# Side-chain replacements in a minibinder for a Heliomicrobium redoxin

The target is a redoxin domain-containing protein from Heliomicrobium.

Target sequence: MKNMMTKWFLAPVLLLSLAAGGCVSTEGGNNSSAGDSPSAPSAASNDPVAAVKGKKAPDFTLTSLYGKEESLSNYKGTPVVINFWASWCPPCRSEMPDLNEFAKEYEGRVAVLGVNLTFNDKEADVQKLVQKLDIKFPILLDKNPSHAAAAAYGIQPIPATFFIDKDGNIADVLIGAARSKNDFVKRVEPLLK

Starting binder sequence: DEYVSEEEIKKMAYEYAKEQGLDPDEFYKRFLEQYGYFLKKQKFDRKQIKEMLEIFLERYLEQ

The two are predicted to dock like this:
Amino acid sequence: MKNMMTKWFLAPVLLLSLAAGGCVSTEGGNNSSAGDSPSAPSAASNDPVAAVKGKKAPDFTLTSLYGKEESLSNYKGTPVVINFWASWCPPCRSEMPDLNEFAKEYEGRVAVLGVNLTFNDKEADVQKLVQKLDIKFPILLDKNPSHAAAAAYGIQPIPATFFIDKDGNIADVLIGAARSKNDFVKRVEPLLK
Amino acid sequence: DEYVSEEEIKKMAYEYAKEQGLDPDEFYKRFLEQYGYFLKKQKFDRKQIKEMLEIFLERYLEQ
Repeated sequence: MKNMMTKWFLAPVLLLSLAAGGCVSTEGGNNSSAGDSPSAPSAASNDPVAAVKGKKAPDFTLTSLYGKEESLSNYKGTPVVINFWASWCPPCRSEMPDLNEFAKEYEGRVAVLGVNLTFNDKEADVQKLVQKLDIKFPILLDKNPSHAAAAAYGIQPIPATFFIDKDGNIADVLIGAARSKNDFVKRVEPLLK
Repeated sequence: DEYVSEEEIKKMAYEYAKEQGLDPDEFYKRFLEQYGYFLKKQKFDRKQIKEMLEIFLERYLEQ
């Protein structure tokens, strides 16, 4: 049994005792280098559905939970369902069995990609949940918040599910948890024509 | 379903910590370190916050 006792007390105390020597590195007060970095275009503003429907889906390249590199552009010619989620997220956890069943039913006709917000999650917890739920679709790890796929898609609330047509355009978006597998089915079926 | 305020979330976290004999300030601080990003970006109802706290408490006690 791991003891939780003293590790905590020592770490904070060490940090506090170092701060007494005067201003150590306040010289790094570089604030103004605001190079207008467009980490999230108008996505920080409003309704991501209204802003993105009909537009080309931002590409990304992410490493899967099992070490394989995957890019959205690898799936051109096939409809893609992209689900943004976190392992601690209650509505995400509630819909994952339905998404998993959907992915199994549409295997070979639709690609399902679970993009985990790993920059705000723990990879060990992701792995435990994926194993517990026997998730069969790829789980991609979005580890870098400054270059995140989540930022490119304007993700703020989760879960969020993007439905990408065979040409790589965003055809539909579901914000919040699916109520049943049918919420995925009805949005993907028009894309299979 | 009514979304809970940050102050209500703090009260709930304190209650969970006190029931377990934990330091409420430290428990809540660590809860915010884990989830504060999304608590700022979206709203959760009471049932969802309870679920998040239960998940967090379980992992907190494992360490």

Every structure and every effect on binding described here comes from computational prediction, and none has been measured.

## Helix 3 and the loop before it

What happens when E62W puts a tryptophan near the end of the binder's helix 3? The candidate underperforms in silico. E62 has no consistent contact with the target in the parent sequence, yet with W62 the binder can no longer be placed reliably. No lost contact accounts for this, and E62 stays.

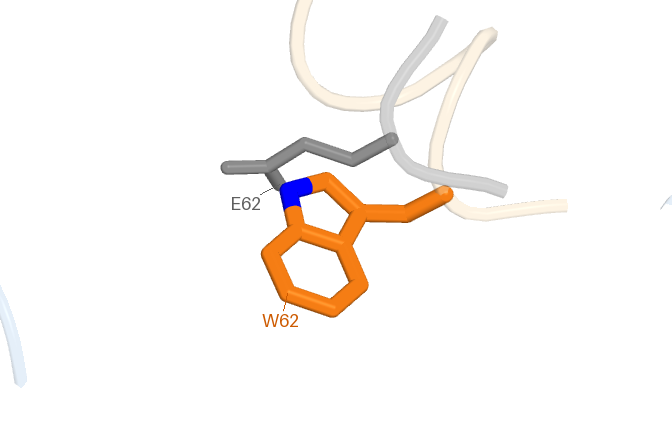
E62W is overlaid on the parent's pose with the old side chain in gray and the new one in orange, while target residues, blue in these close-ups, are too distant to appear. Only one of the repeated predictions is pictured each time, with dashes for its possible hydrogen bonds; some don't hold up in repeat predictions, and the text doesn't count them.

How does E51I fare, earlier in the same helix? Predicted affinity falls. Binder E51 rests against target P90, whereas the isoleucine version has no dependable binding geometry. Although proline offers a nonpolar surface, this edge of the interface may suit a flexible, water-loving side chain better than a branched hydrocarbon.

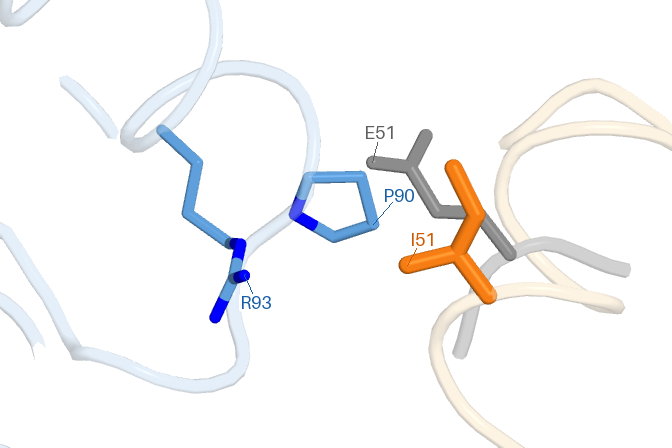
E51I is shown with target P90 and R93.

And Q42H, in the binder loop between helices 2 and 3? It comes out behind in the prediction. Q42 lies against target P157 and hydrogen-bonds to the backbone of target I158, while H42 leaves the complex uncertain. Histidine can form hydrogen bonds too, but its rigid ring may not reach that backbone as glutamine's amide does.

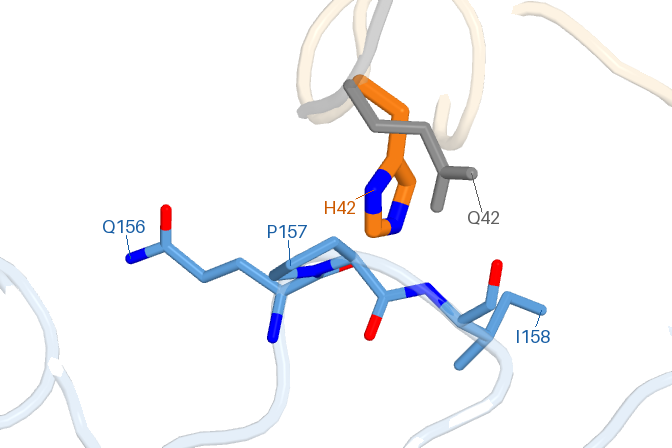
Q42H is overlaid on the parent's pose beside target Q156, P157 and I158.

## Along helix 2

What does K41Y do at the end of the binder's helix 2? Predicted affinity rises sharply. Both lysine and tyrosine touch target Q156, but a flat ring plausibly gives that glutamine a broader surface to lie on. The binder also shifts, and its E58 gains a salt bridge with target K128, so the benefit may not be wholly local. This candidate becomes the parent sequence.

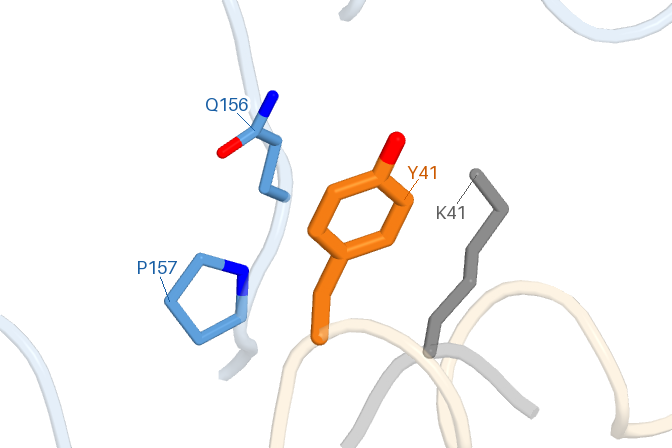
K41Y is shown with target Q156 and P157.

Does Y35F, which removes a hydroxyl from helix 2, change anything? It outperforms the parent in silico. Either ring sits against target W88, and phenylalanine may fit this nonpolar contact better because it has no polar tip to satisfy. The binder moves again and loses the bridge from its E58 to target K128, which suggests that bridge is dispensable. F35 is carried forward with Y41.

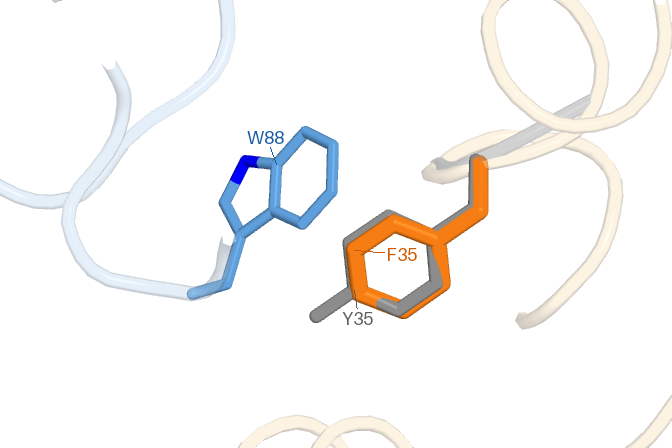
Y35F is shown at target W88, with the previous binder overlaid on the new pose.

What about Q34M, at the neighboring binder position? The prediction puts it behind. Q34 hydrogen-bonds to both the side chain and the backbone of target N120, and its own backbone bonds to that residue as well. In a shifted pose, methionine keeps only the bond from the binder's backbone and gains contact with target W88. The nonpolar contact apparently does not repay the loss of the amide, and Q34 remains.

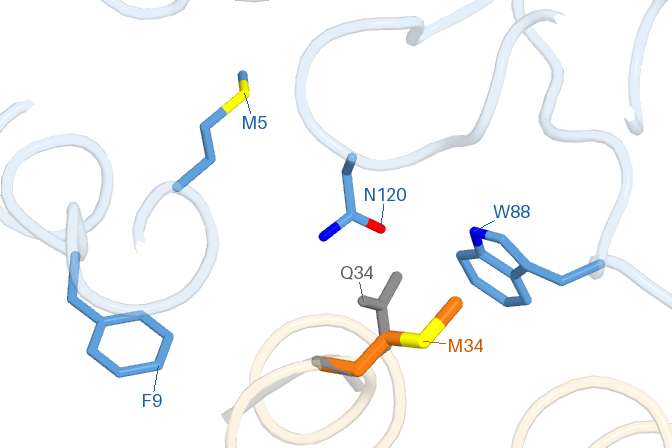
Q34M is shown with target M5, F9, W88 and N120.

## Early helix 3 and mid helix 2

How does the binder respond to Q48R, near the start of helix 3? Predicted affinity drops steeply. Q48 sits against target P90, but with arginine the model finds no convincing arrangement of the two proteins. A longer, positively charged side chain may be hard to accommodate so close to the proline ring.

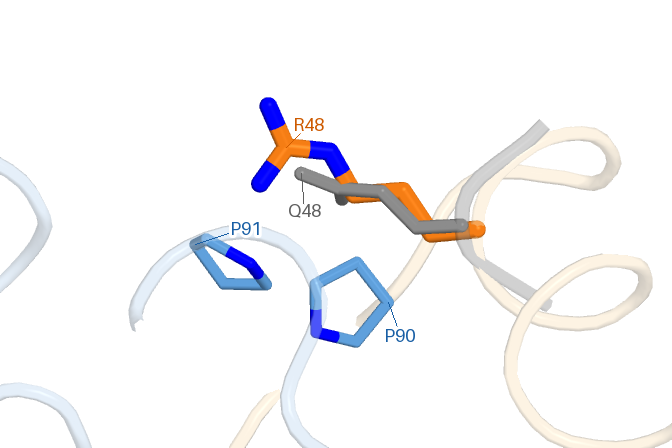
Q48R is shown with target P90 and P91.

What follows when G36W exchanges the smallest residue for the largest in the binder's helix 2? The candidate comes out far behind in the prediction. G36 makes no lasting target contact, and W36 leaves the binder's placement unresolved. The contacts offer no explanation, though a bulky side chain could disturb this helix or crowd its surroundings.

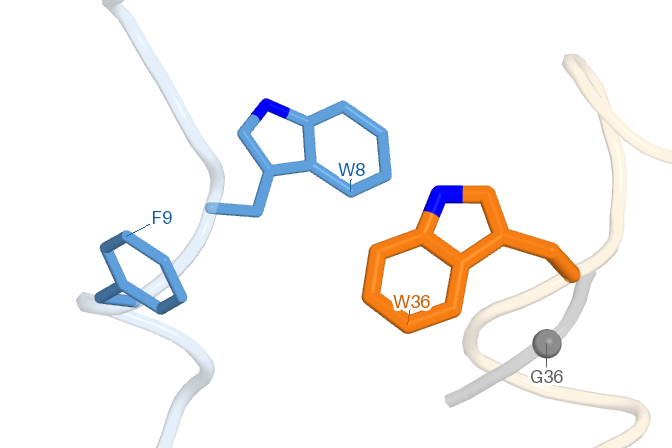
G36W is shown with target W8 and F9.

Where does Q34E lead, with its similar shape and added charge? It underperforms badly in silico. The binder's hydrogen bonds from position 34 to target N120 disappear, leaving only a glancing touch. The pose changes, and binder R59 loses a hydrogen bond to target S87. Like methionine, charged glutamate has no side-chain hydrogen-bond donor, so both results point to a need for glutamine's amide.

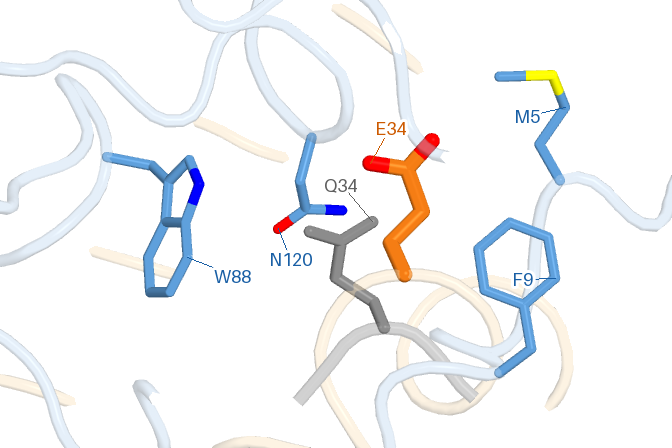
Q34E is shown with target M5, F9, W88 and N120.

## Helix 1 and late helix 3

What is the effect of A13V, in the binder's helix 1? This candidate comes out ahead in the prediction. Neither alanine nor valine keeps up a contact with the target. The binder repositions and its F44 loses contact with target P91, which does not explain a gain. Valine might fill space within the binder and adjust its helices, but that is conjecture. V13 joins F35 and Y41 in the parent sequence.

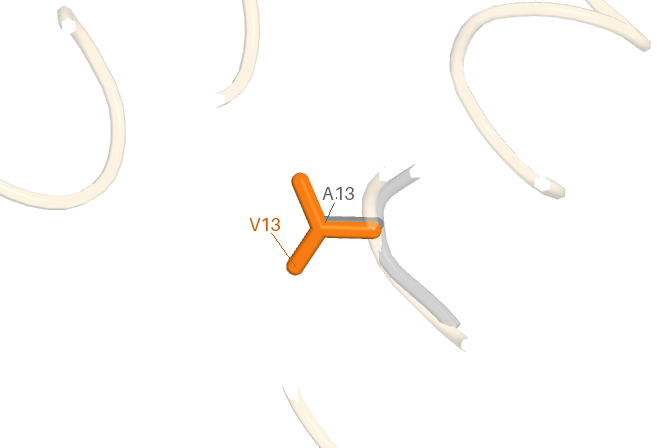
A13V is shown with the previous binder overlaid on the new pose and no target residue near enough to draw.

How does R59N, which shortens and neutralizes a side chain in the binder's helix 3, compare? Predicted affinity is essentially unchanged. R59 forms salt bridges with target D121 and D125, hydrogen-bonds to target S87 and leans on target K122. Asparagine, in an altered pose, hydrogen-bonds to K122 and D125 instead. This polar patch seems to accept neutral hydrogen bonds in place of charge pairing. With nothing gained, R59 is kept.

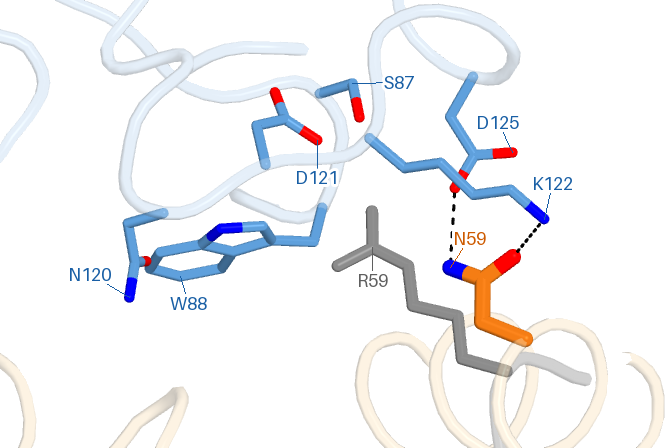
R59N is shown with target S87, W88, N120, D121, K122 and D125.

What about E6D, a shorter acid in the binder's helix 1? It finishes about level with the parent in silico. Neither residue engages the target consistently, and the charge is preserved. The pose shifts and binder Y37 picks up a contact with target F9, without an evident benefit. E6 stays.

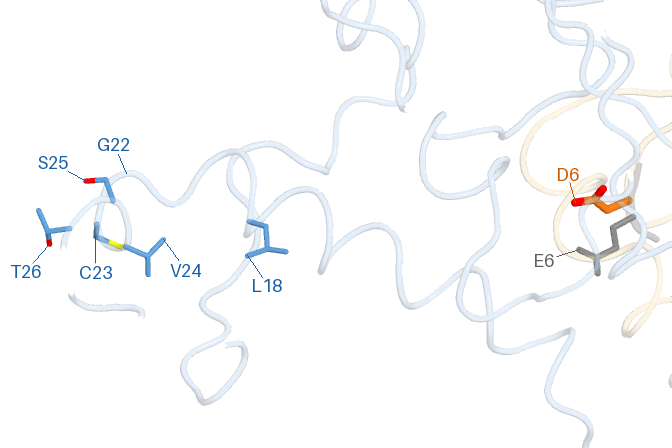
E6D is shown with target L18 and the stretch from G22 to T26.

## Helix 2 revisited

How does G36V fare, with a side chain smaller than tryptophan's? Predicted affinity falls a long way. Although binder G36 has no regular target partner, valine also leaves the model unsure where the binder sits. Taken together, the two replacements suggest little room here, perhaps because of the binder's own fold.

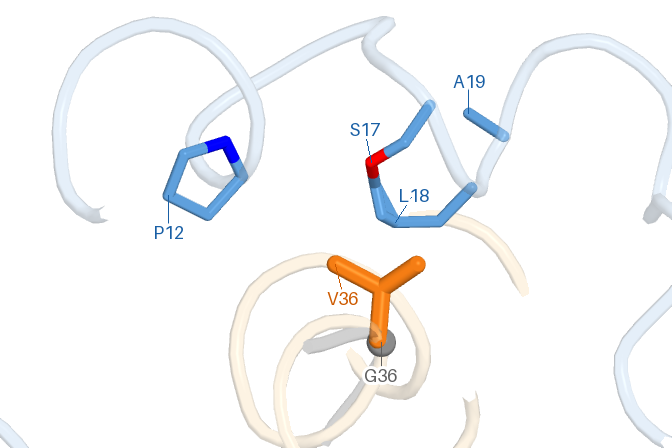
G36V is overlaid on the parent's pose near target P12, S17, L18 and A19.

What happens when F35L swaps the binder's ring for a branched hydrocarbon? The candidate lands far behind in the prediction. F35 lies against target W88, while L35 yields no trustworthy complex. Since tyrosine and phenylalanine both hold this contact, the tryptophan probably needs a broad aromatic partner, and hydrophobicity alone seems insufficient.

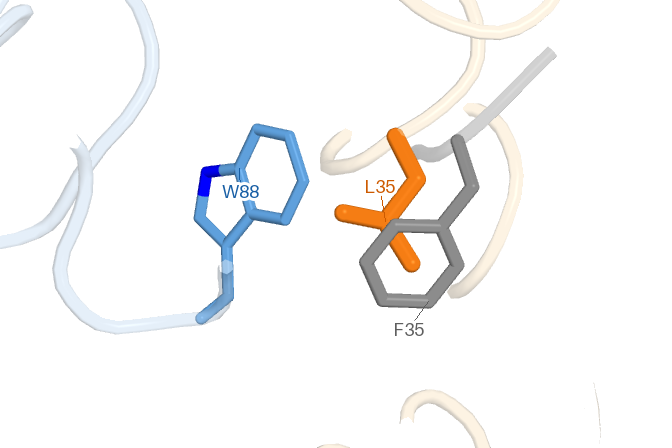
F35L is shown with target W88.

And Y41Q, which puts an amide at the end of the binder's helix 2? It underperforms the parent in silico. Glutamine still touches target Q156, though the binder shifts. Lysine, glutamine and tyrosine all reach the same partner, so tyrosine's advantage likely lies in the shape and area of its ring. Y41 is retained.

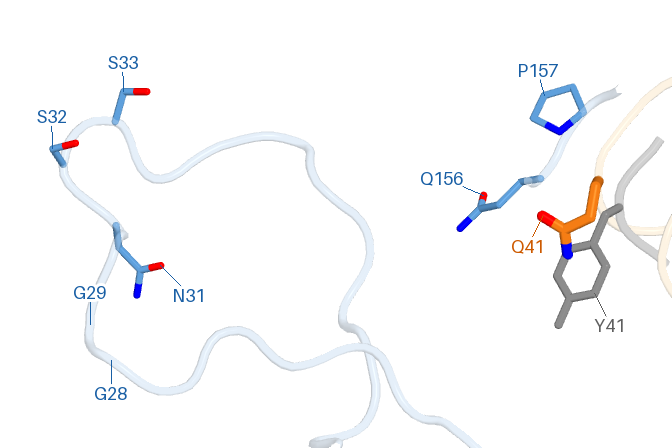
Y41Q is shown with target Q156 and P157, along with G28, G29 and N31 to S33.

What does removing the hydroxyl do in the binder's Y37F? The prediction is about even. Y37 hydrogen-bonds to the backbone of target I155 and touches target Q156. In a shifted pose, F37 loses the bond, keeps Q156 and meets target W8 and F9. The new aromatic contacts may offset the missing bond, and the parent keeps Y37.

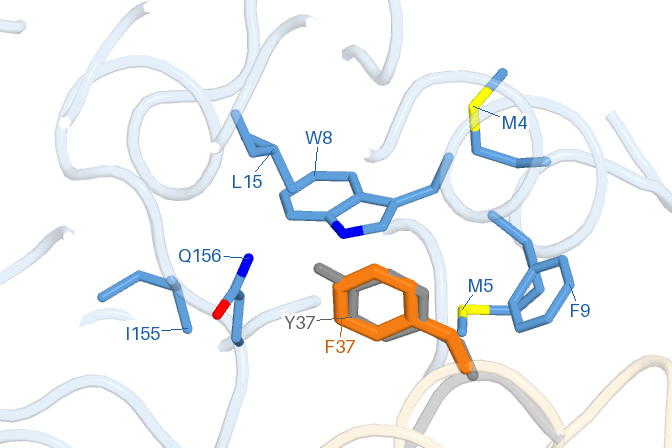
Y37F is shown with target M4, M5, W8, F9, L15, I155 and Q156.

## What the target wants

The best design carries A13V, Y35F and K41Y. It far outperforms the starting binder in silico, and its interface is predicted with confidence.

Final binder sequence: DEYVSEEEIKKMVYEYAKEQGLDPDEFYKRFLEQFGYFLKYQKFDRKQIKEMLEIFLERYLEQ

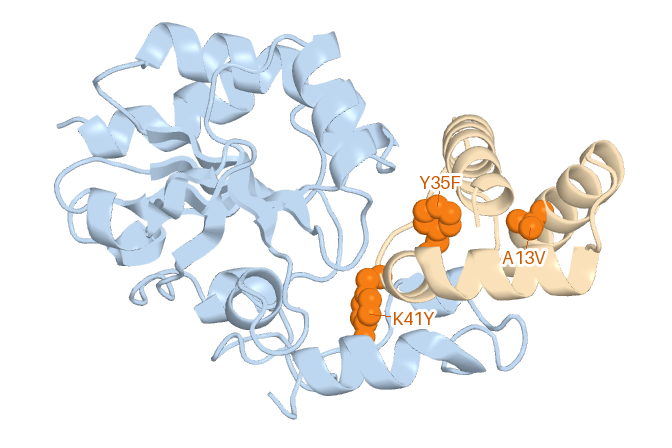
The whole final complex shows the target in pale blue, the binder in pale orange and the side chains that differ from the start as orange spheres.

The predictions favor a nonpolar center around target W88, formed by binder F35, F38, M52 and I55, with F38 also reaching target L117 and I158. Of these, only position 35 was varied, and it prefers an aromatic ring without a hydroxyl. Beside target Q156, they favor tyrosine at binder position 41 and accept either tyrosine or phenylalanine at 37.

Around that center, the model prefers glutamine at binder positions 34 and 42, bonding to target N120 and the I158 backbone, and keeps binder Q48 and E51 against target P90. The patch around target K122 and D125 is more forgiving, taking arginine or asparagine at binder position 59. In the final model, binder E62 also forms a salt bridge with K122.

The predictions argue against replacing the bonding glutamines, putting arginine at binder position 48 or isoleucine at 51, and losing the ring at 35 or 41. Binder positions without steady target contacts need care as well: valine is favored over alanine at 13, tryptophan is disfavored at 62, and position 36 does best as glycine.